A helical minibinder against a hookworm galectin

An arginine projected from the strands at this site, offering a positive charge, hydrogen-bond donors and a long stem against which other side chains could pack. Around it lay valines, histidines and a few aromatic rings. The target was a galectin from Necator americanus, and the binder was an 84-residue miniprotein that laid two helices across this surface. All structures and binding outcomes described here were computed, and none was measured.

Target sequence: MIGAGVGMGPSPVLYNSATPAGLRFAGFENGKRLRLVLIPLPEGNKFAVNFRTPYDIAFHFNPRFDEDCVVSNSTRNGGWLNEERTNNPFQVGKVYTVEFVSNYGQIQVLLNGVPFTTFAERLPGHDINSVEVEGGVHVHSAHVF

Starting binder sequence: RRRLFLTREEIREFQKPFQDEMKKFLEEEEKFHKVEEKLLKRLQAGDDSEELLREAEEFRKGYREFDKRFQEFNEKIQEELDKQ

The predicted pose of the binder on its target:
Amino acid sequence: MIGAGVGMGPSPVLYNSATPAGLRFAGFENGKRLRLVLIPLPEGNKFAVNFRTPYDIAFHFNPRFDEDCVVSNSTRNGGWLNEERTNNPFQVGKVYTVEFVSNYGQIQVLLNGVPFTTFAERLPGHDINSVEVEGGVHVHSAHVF
Amino acid sequence: RRRLFLTREEIREFQKPFQDEMKKFLEEEEKFHKVEEKLLKRLQAGDDSEELLREAEEFRKGYREFDKRFQEFNEKIQEELDKQ
């Protein structure tokens, strides 16, 4: 079964995409990166970037405007684990470059080139085979490399 | 003024004029990635020559300049969005 919303084939990029939007790849590890340029939208009061394995979300990155925070989490056997929370740096209608970098068992998140937060991986990065962007956000571009 | 009234379709139409330039940035980023891969393979193979070190420094300088240009481009998009 092909993952929901992900593009097929070897292309590492998306451009000017509504959500849900996605990319497939072989593992997210050893310095692999996702660079997103995105614009949060007012609808839905939240958006998410999901790094997925075939059965679980390895890293759920979820800015919530109605709670004024970013929630990070993962699933195991389909069930949510412990949430991690930070301040919400995102504003509706603003252009952001968000980068996710695999680094020594962690995914580092940079916002406009500045370190924002780090998520310690709970599932193996080599099992991550897709990323999906969902919710109240527009994807100006996405590049996995 | 305008971002509260932009629908998903309106934002897609707004971004169409930037499409060709954005594609060029993404193509350029992929070229930097390919160069980086080659440099990493040589390092992993034990190459510590002065030639490799010079190539790595040239790569870092080029990528910094690219990243600055990409960020400046995204700032232009923000400026145009603010006019909507």

That arginine was the target's Arg35, and the binder surrounded it with Glu29 from the first helix and Tyr63, Asp67 and Phe70 from the second. Each variant was compared with the parent sequence, meaning the best design up to that point.

The first variant changed the binder's phenylalanine 70 to glutamate. Its ring had rested against Arg35 and Val37 of the target. The substitution was predicted to diminish binding. Glu70 formed a salt bridge with Arg35, but the packing was gone, and the binder's Glu29 now lay near the like-charged Glu99 of the target. An added ion pair apparently could not repay the loss of a broad nonpolar surface, so Phe70 stayed.

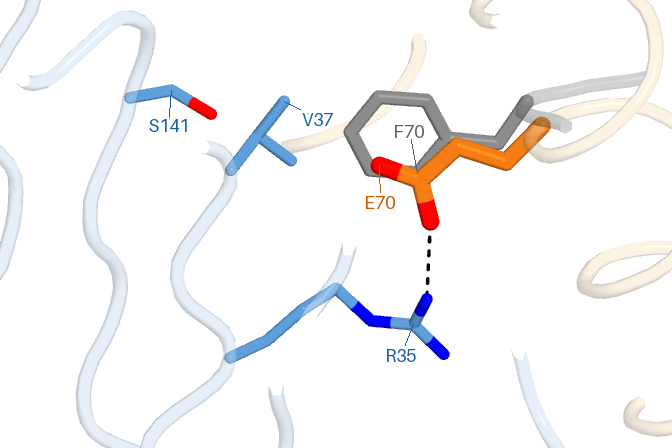
Phenylalanine 70 to glutamate beside Arg35, Val37 and Ser141, with the old side chain in gray, the new one in orange and the target's residues in blue. These views use one predicted model apiece and draw its polar contacts as dashes; the text follows the consensus of the predictions, so the two can differ.

Farther along the second helix, glutamine 78 was changed to isoleucine. The glutamine had hydrogen-bonded to the backbone of the target's Gly93 and Val95 while lying against Lys94 and Val95. This variant was predicted to bind far more weakly and was dropped. Ile78 touched only Val95, the binder shifted, and hydrogen bonds from its Glu30 to the target's His143 and from its Asn74 to Thr97 disappeared. An amide can pair with exposed backbone, whereas a hydrocarbon cannot, so Gln78 probably helped to fix the binder's position.

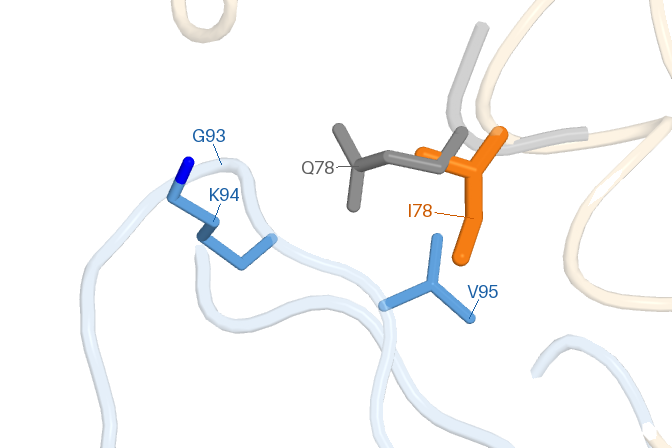
Glutamine 78 to isoleucine, with the target's Gly93, Lys94 and Val95.

Two substitutions in the first helix came together, arginine 8 to leucine and glutamate 30 to aspartate. Arg8 had made a salt bridge with the target's Glu43, packed on Leu41 and Glu43, and hydrogen-bonded to Thr19 and the backbone of Gly135. Glu30 had hydrogen-bonded to His143. Together they were predicted to diminish binding, and neither was kept. Leu8 merely grazed Leu41, while Asp30 held on to His143 and also bonded to Ser11. Losing the arginine's polar network seemed the likelier cause, although the two changes were never separated.

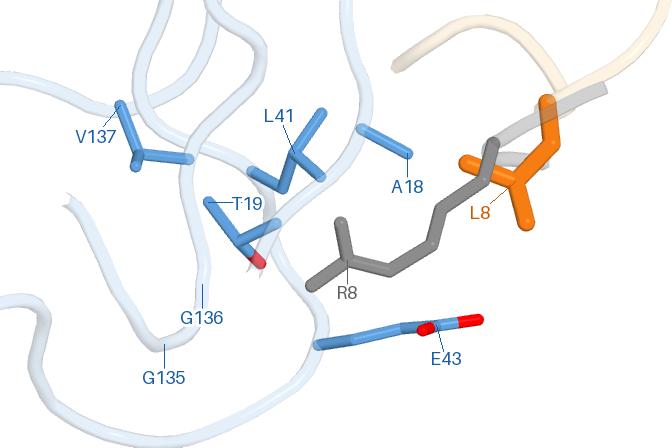
Arginine 8 to leucine among target residues including Thr19, Leu41, Glu43 and Gly135.

Next came leucine 26 to glutamate, at a first-helix position that had packed against the target's Val13 and Ser141. Predicted binding was much weaker, and Leu26 remained. The modelled complex was too uncertain for new contacts to be read from it. A plausible explanation was that a carboxylate pressed against this largely uncharged patch would have to shed water without finding a positive partner.

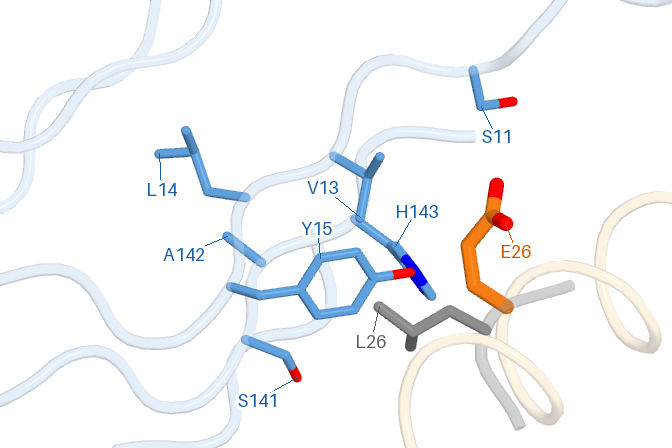
Leucine 26 to glutamate, with target residues including Val13, Tyr15, Ser141 and His143.

Another variant changed glutamine 78 to tryptophan, replacing the amide that had bonded to the backbone of the target's Gly93 and Val95. It was predicted to bind more weakly than the parent sequence and was set aside. The large ring reached Ile39, Val95, His138 and His140, but the binder moved, and its Ile77 and Leu81 lost their packing on His140 and Ile39, respectively. The new surface may have partly offset the damage, which was milder than with isoleucine. Both replacements gave up the backbone hydrogen bonds, and both disturbed the binder's placement.

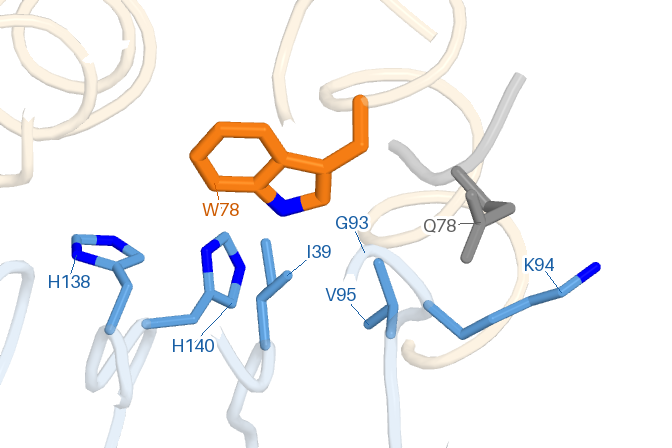
Glutamine 78 to tryptophan, with the target's Ile39, Gly93, Lys94, Val95, His138 and His140.

One helical turn away, asparagine 74 was changed to tyrosine. Asn74 had touched the target's Val37 and hydrogen-bonded to Thr97. The substitution was predicted to diminish binding sharply and was not retained. Tyr74 still touched Val37, reached His140 and bonded to Ser141, but it lost the bond to Thr97. These contacts alone did not explain so large a drop, though a bulky ring may have fitted poorly where a short amide had sat.

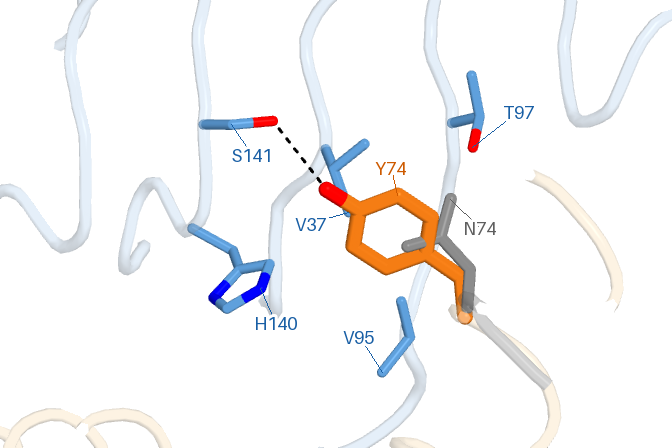
Asparagine 74 to tyrosine, with the target's Val37, Val95, Thr97, His140 and Ser141.

In the first helix, glutamate 29 was changed to glutamine. Glu29 had formed a salt bridge with the target's Arg35 and a hydrogen bond with His143, and had packed against both and against Phe145. The change was predicted to boost binding, and this variant became the parent sequence. Gln29 hydrogen-bonded to Arg35 and still lay on His143 and Phe145, while the binder's Glu30 gained packing on His143. A neutral amide could apparently serve here without the salt bridge, but the contacts gave no clear reason for the gain.

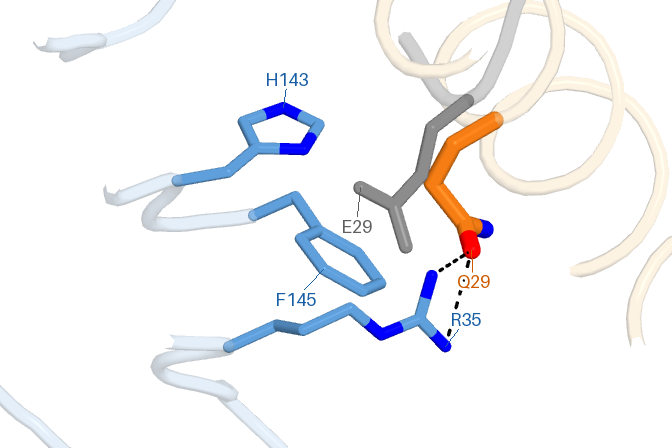
Glutamate 29 to glutamine, with the target's Arg35, His143 and Phe145.

On that background, glutamine 15 was changed to alanine. Gln15, also in the first helix, had packed against and hydrogen-bonded to the target's Asn16 and His140, including the histidine's backbone. The variant was predicted to bind more tightly and took over as the parent sequence, carrying Gln29 with it. Ala15 only brushed Asn16, His138 and His140, so new contacts did not account for the result. Alanine favors helices and has no flexible side chain to immobilize, which may have outweighed hydrogen bonds that water could supply equally well.

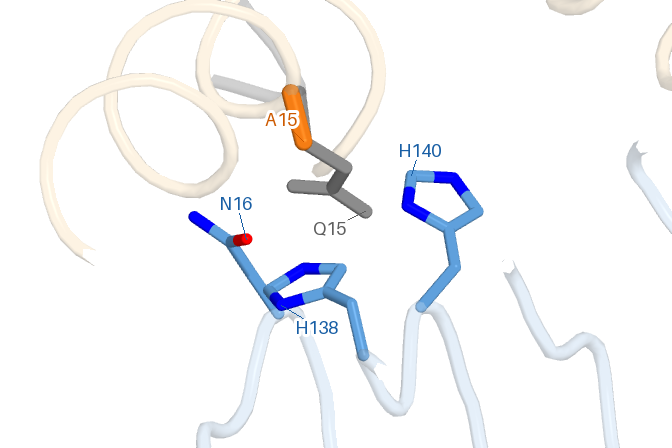
Glutamine 15 to alanine, with the target's Asn16, His138 and His140.

The next variant combined leucine 4 to tyrosine with lysine 16 to arginine. Leu4, in the binder's opening loop, had made only glancing contact with the target's Val92 and Gly93, and Lys16, in the first helix, had just reached Asn16. Predicted binding was essentially unchanged, so the parent sequence stood. Tyr4 found no lasting partner, and Arg16 was as marginal as the lysine. Both positions seemed too peripheral for these changes to matter.

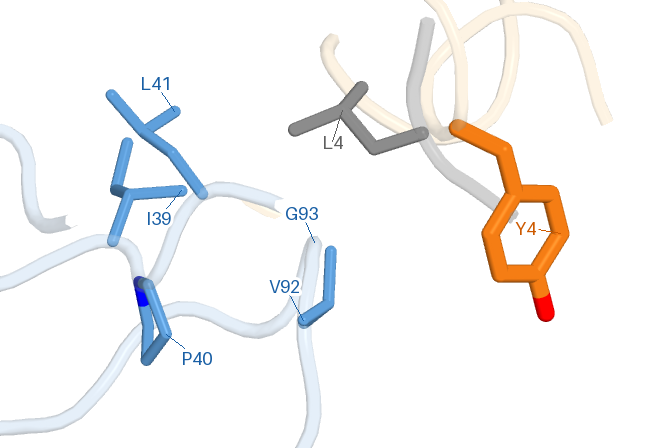
Leucine 4 to tyrosine near the target's Ile39, Pro40, Leu41, Val92 and Gly93.

Position 29 was then changed back, glutamine 29 to glutamate, now with Ala15 present. The glutamine had hydrogen-bonded to the target's Arg35 and rested on His143 and Phe145. This variant was predicted to bind about as tightly as the parent sequence, and Gln29 stayed. Glu29 recovered its salt bridge, and the binder's Asp67 also paired with Arg35, but Glu30 lost its packing on His143 and Phe70 its packing on Val37. The earlier advantage of glutamine therefore appeared to depend on context. In neither comparison had the charged form come out ahead.

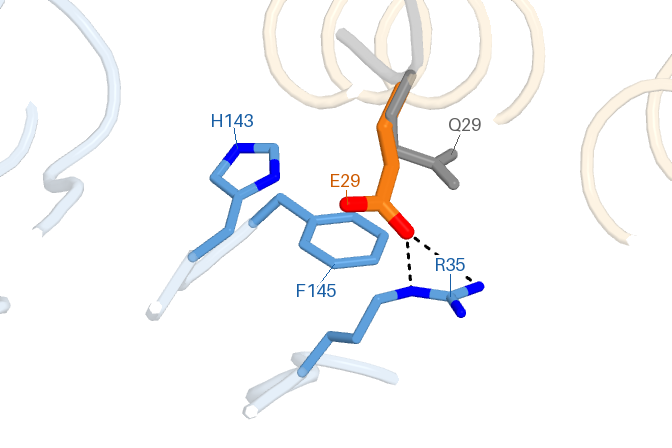
Glutamine 29 to glutamate, with the target's Arg35, His143 and Phe145.

One substitution in each helix followed, leucine 26 to valine and aspartate 67 to methionine. In the current parent sequence, Leu26 had packed on the target's Val13, Tyr15 and His143, while Asp67 had held no consistent contact. The pair was predicted to boost binding, and both joined Ala15 and Gln29 in the new parent sequence. Val26 kept the leucine's partners, and Met67 lay against Arg35. A flexible nonpolar chain may have suited that arginine better than an intermittent salt bridge, and valine preserved the nonpolar character that glutamate had removed at position 26. Neither was tested alone, so the credit could not be assigned.

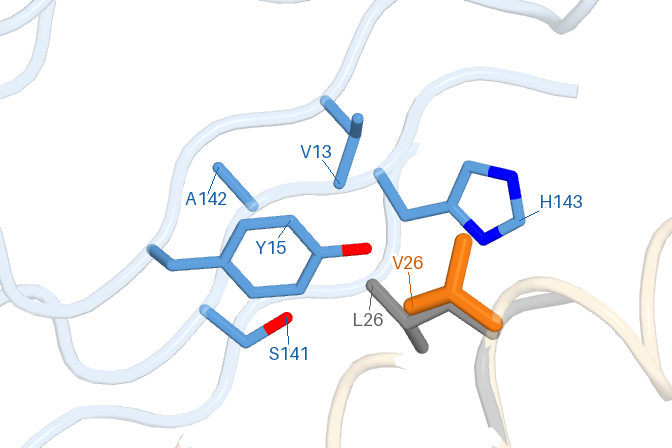
Leucine 26 to valine, with the target's Val13, Tyr15, Ser141, Ala142 and His143.

The binder's lysine 16 was next changed to leucine. The lysine had made only faint contact with the target's Asn16. The substitution was predicted to leave binding much as it was and was not adopted. Leu16 skimmed the same asparagine. Its indifference to charge suggested that this position contributed little to the interface.

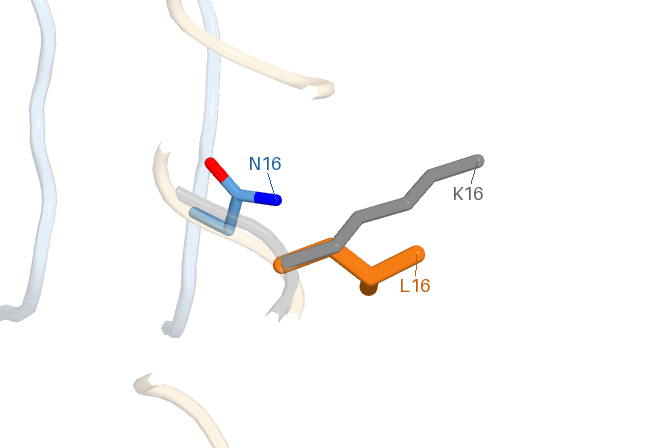
Lysine 16 to leucine beside the target's Asn16.

Phenylalanine 5 to tyrosine was paired with isoleucine 11 to valine. Phe5, in the opening loop, had lacked a stable partner, whereas Ile11, in the first helix, had packed on the target's Ile39 and His138. No appreciable change in binding was predicted, and the parent sequence was kept. Tyr5 settled against Pro42 and Val92, Val11 touched Leu41 and His138, and the binder's Ile77 lost contact with His140. Small gains and losses of packing may have cancelled.

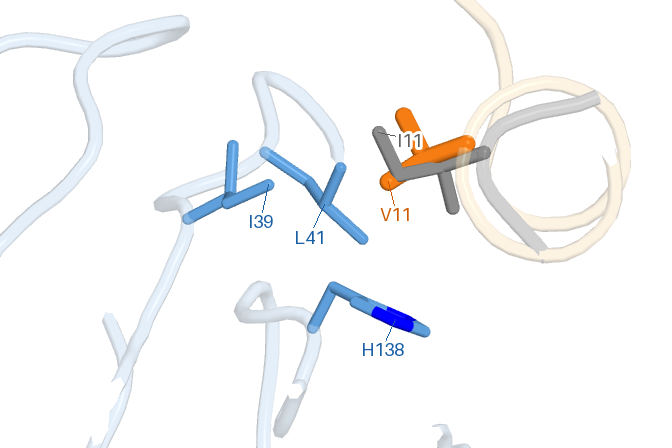
Isoleucine 11 to valine, with the target's Ile39, Leu41 and His138.

In the middle of the first helix, glutamine 19 to glutamate was combined with methionine 22 to leucine. Gln19 had lain against the target's Tyr15 and Asn16, and Met22 against Tyr15, Val37 and Ser141. The variant was predicted to bind about as well as the parent sequence and did not replace it. Glu19 kept only Tyr15, while Leu22 kept Tyr15 and Ser141 and exchanged Val37 for His140. The tyrosine remained covered, which may have been what mattered.

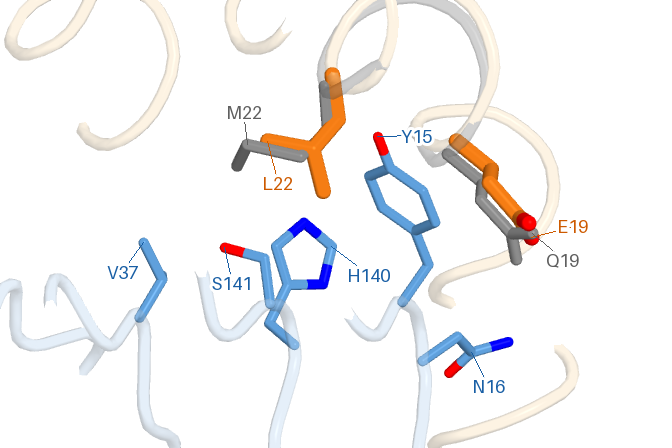
Methionine 22 to leucine and glutamine 19 to glutamate, with the target's Tyr15, Asn16, Val37, His140 and Ser141.

In the opening loop, arginine 3 was changed to lysine. Arg3 had had no persistent contact with the target. Predicted binding held level, and the arginine stayed. Lys3 found no partner either, as was reasonable for an exchange of positive residues away from the interface.

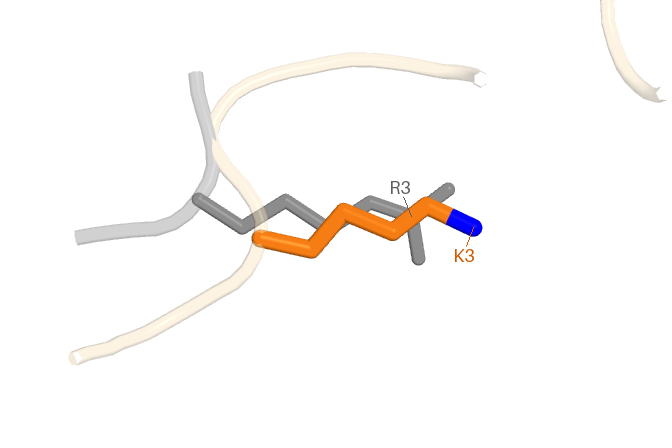
Arginine 3 to lysine, with no target residue near enough to be drawn.

Methionine 22 to leucine was also tried alone, removing the side chain that had packed on the target's Tyr15, Val37 and Ser141. It was predicted neither to boost nor to diminish binding appreciably, and Met22 was retained. Leu22 again lay on Tyr15, His140 and Ser141. Either nonpolar residue seemed adequate, and the comparison implied that glutamate at position 19 had also made little difference.

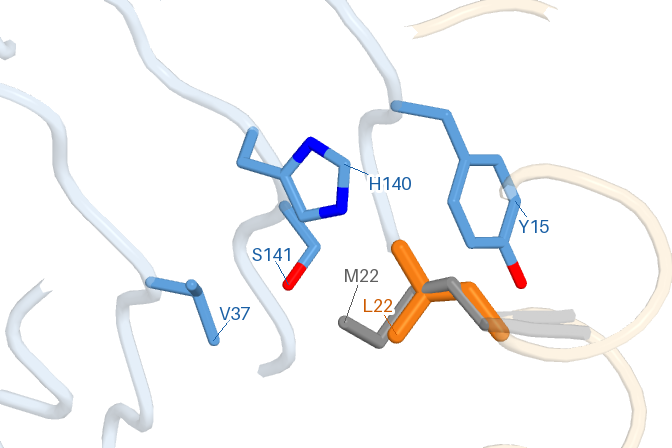
Methionine 22 to leucine, with the target's Tyr15, Val37, His140 and Ser141.

The best design overall thus carried glutamine 15 to alanine, leucine 26 to valine, glutamate 29 to glutamine and aspartate 67 to methionine. It was predicted to bind far more tightly than the starting design, and its interface was modelled with confidence.

Final binder sequence: RRRLFLTREEIREFAKPFQDEMKKFVEEQEKFHKVEEKLLKRLQAGDDSEELLREAEEFRKGYREFMKRFQEFNEKIQEELDKQ

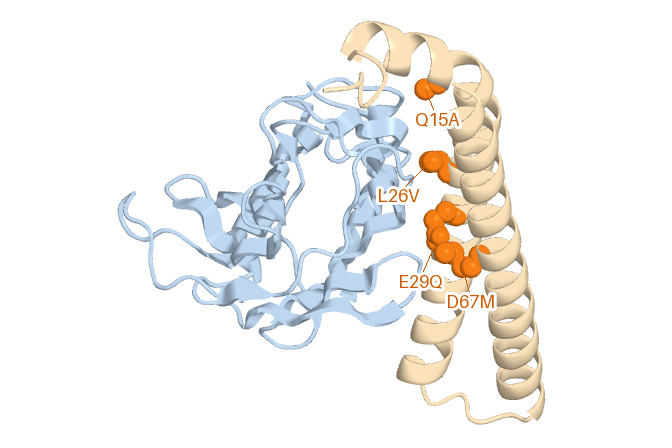
The whole final complex, with the target in pale blue, the binder in pale orange and the side chains that differ from the start as orange spheres.

The predictions favored a binder that covered the target's strands with nonpolar side chains: methionine or leucine at position 22 against Tyr15, valine or leucine at 26 against Val13, and phenylalanine at 70 against Arg35 and Val37. Around Arg35 they favored packing and neutral hydrogen bonding, supplied in the best design by Gln29, Tyr63, Met67 and Phe70, and extra salt bridges brought no evident benefit. They also favored keeping the binder's polar anchors, Asn74 for the target's Thr97, Gln78 for the backbone of Gly93 and Val95, and probably Arg8 for Glu43 and its neighbors. A small alanine was preferred at position 15, while the opening loop and position 16 tolerated the changes tried. The changes to avoid, by these predictions, were a negative charge at 26 or 70, a bulky ring at 74, and a hydrophobic replacement for the amide at 78.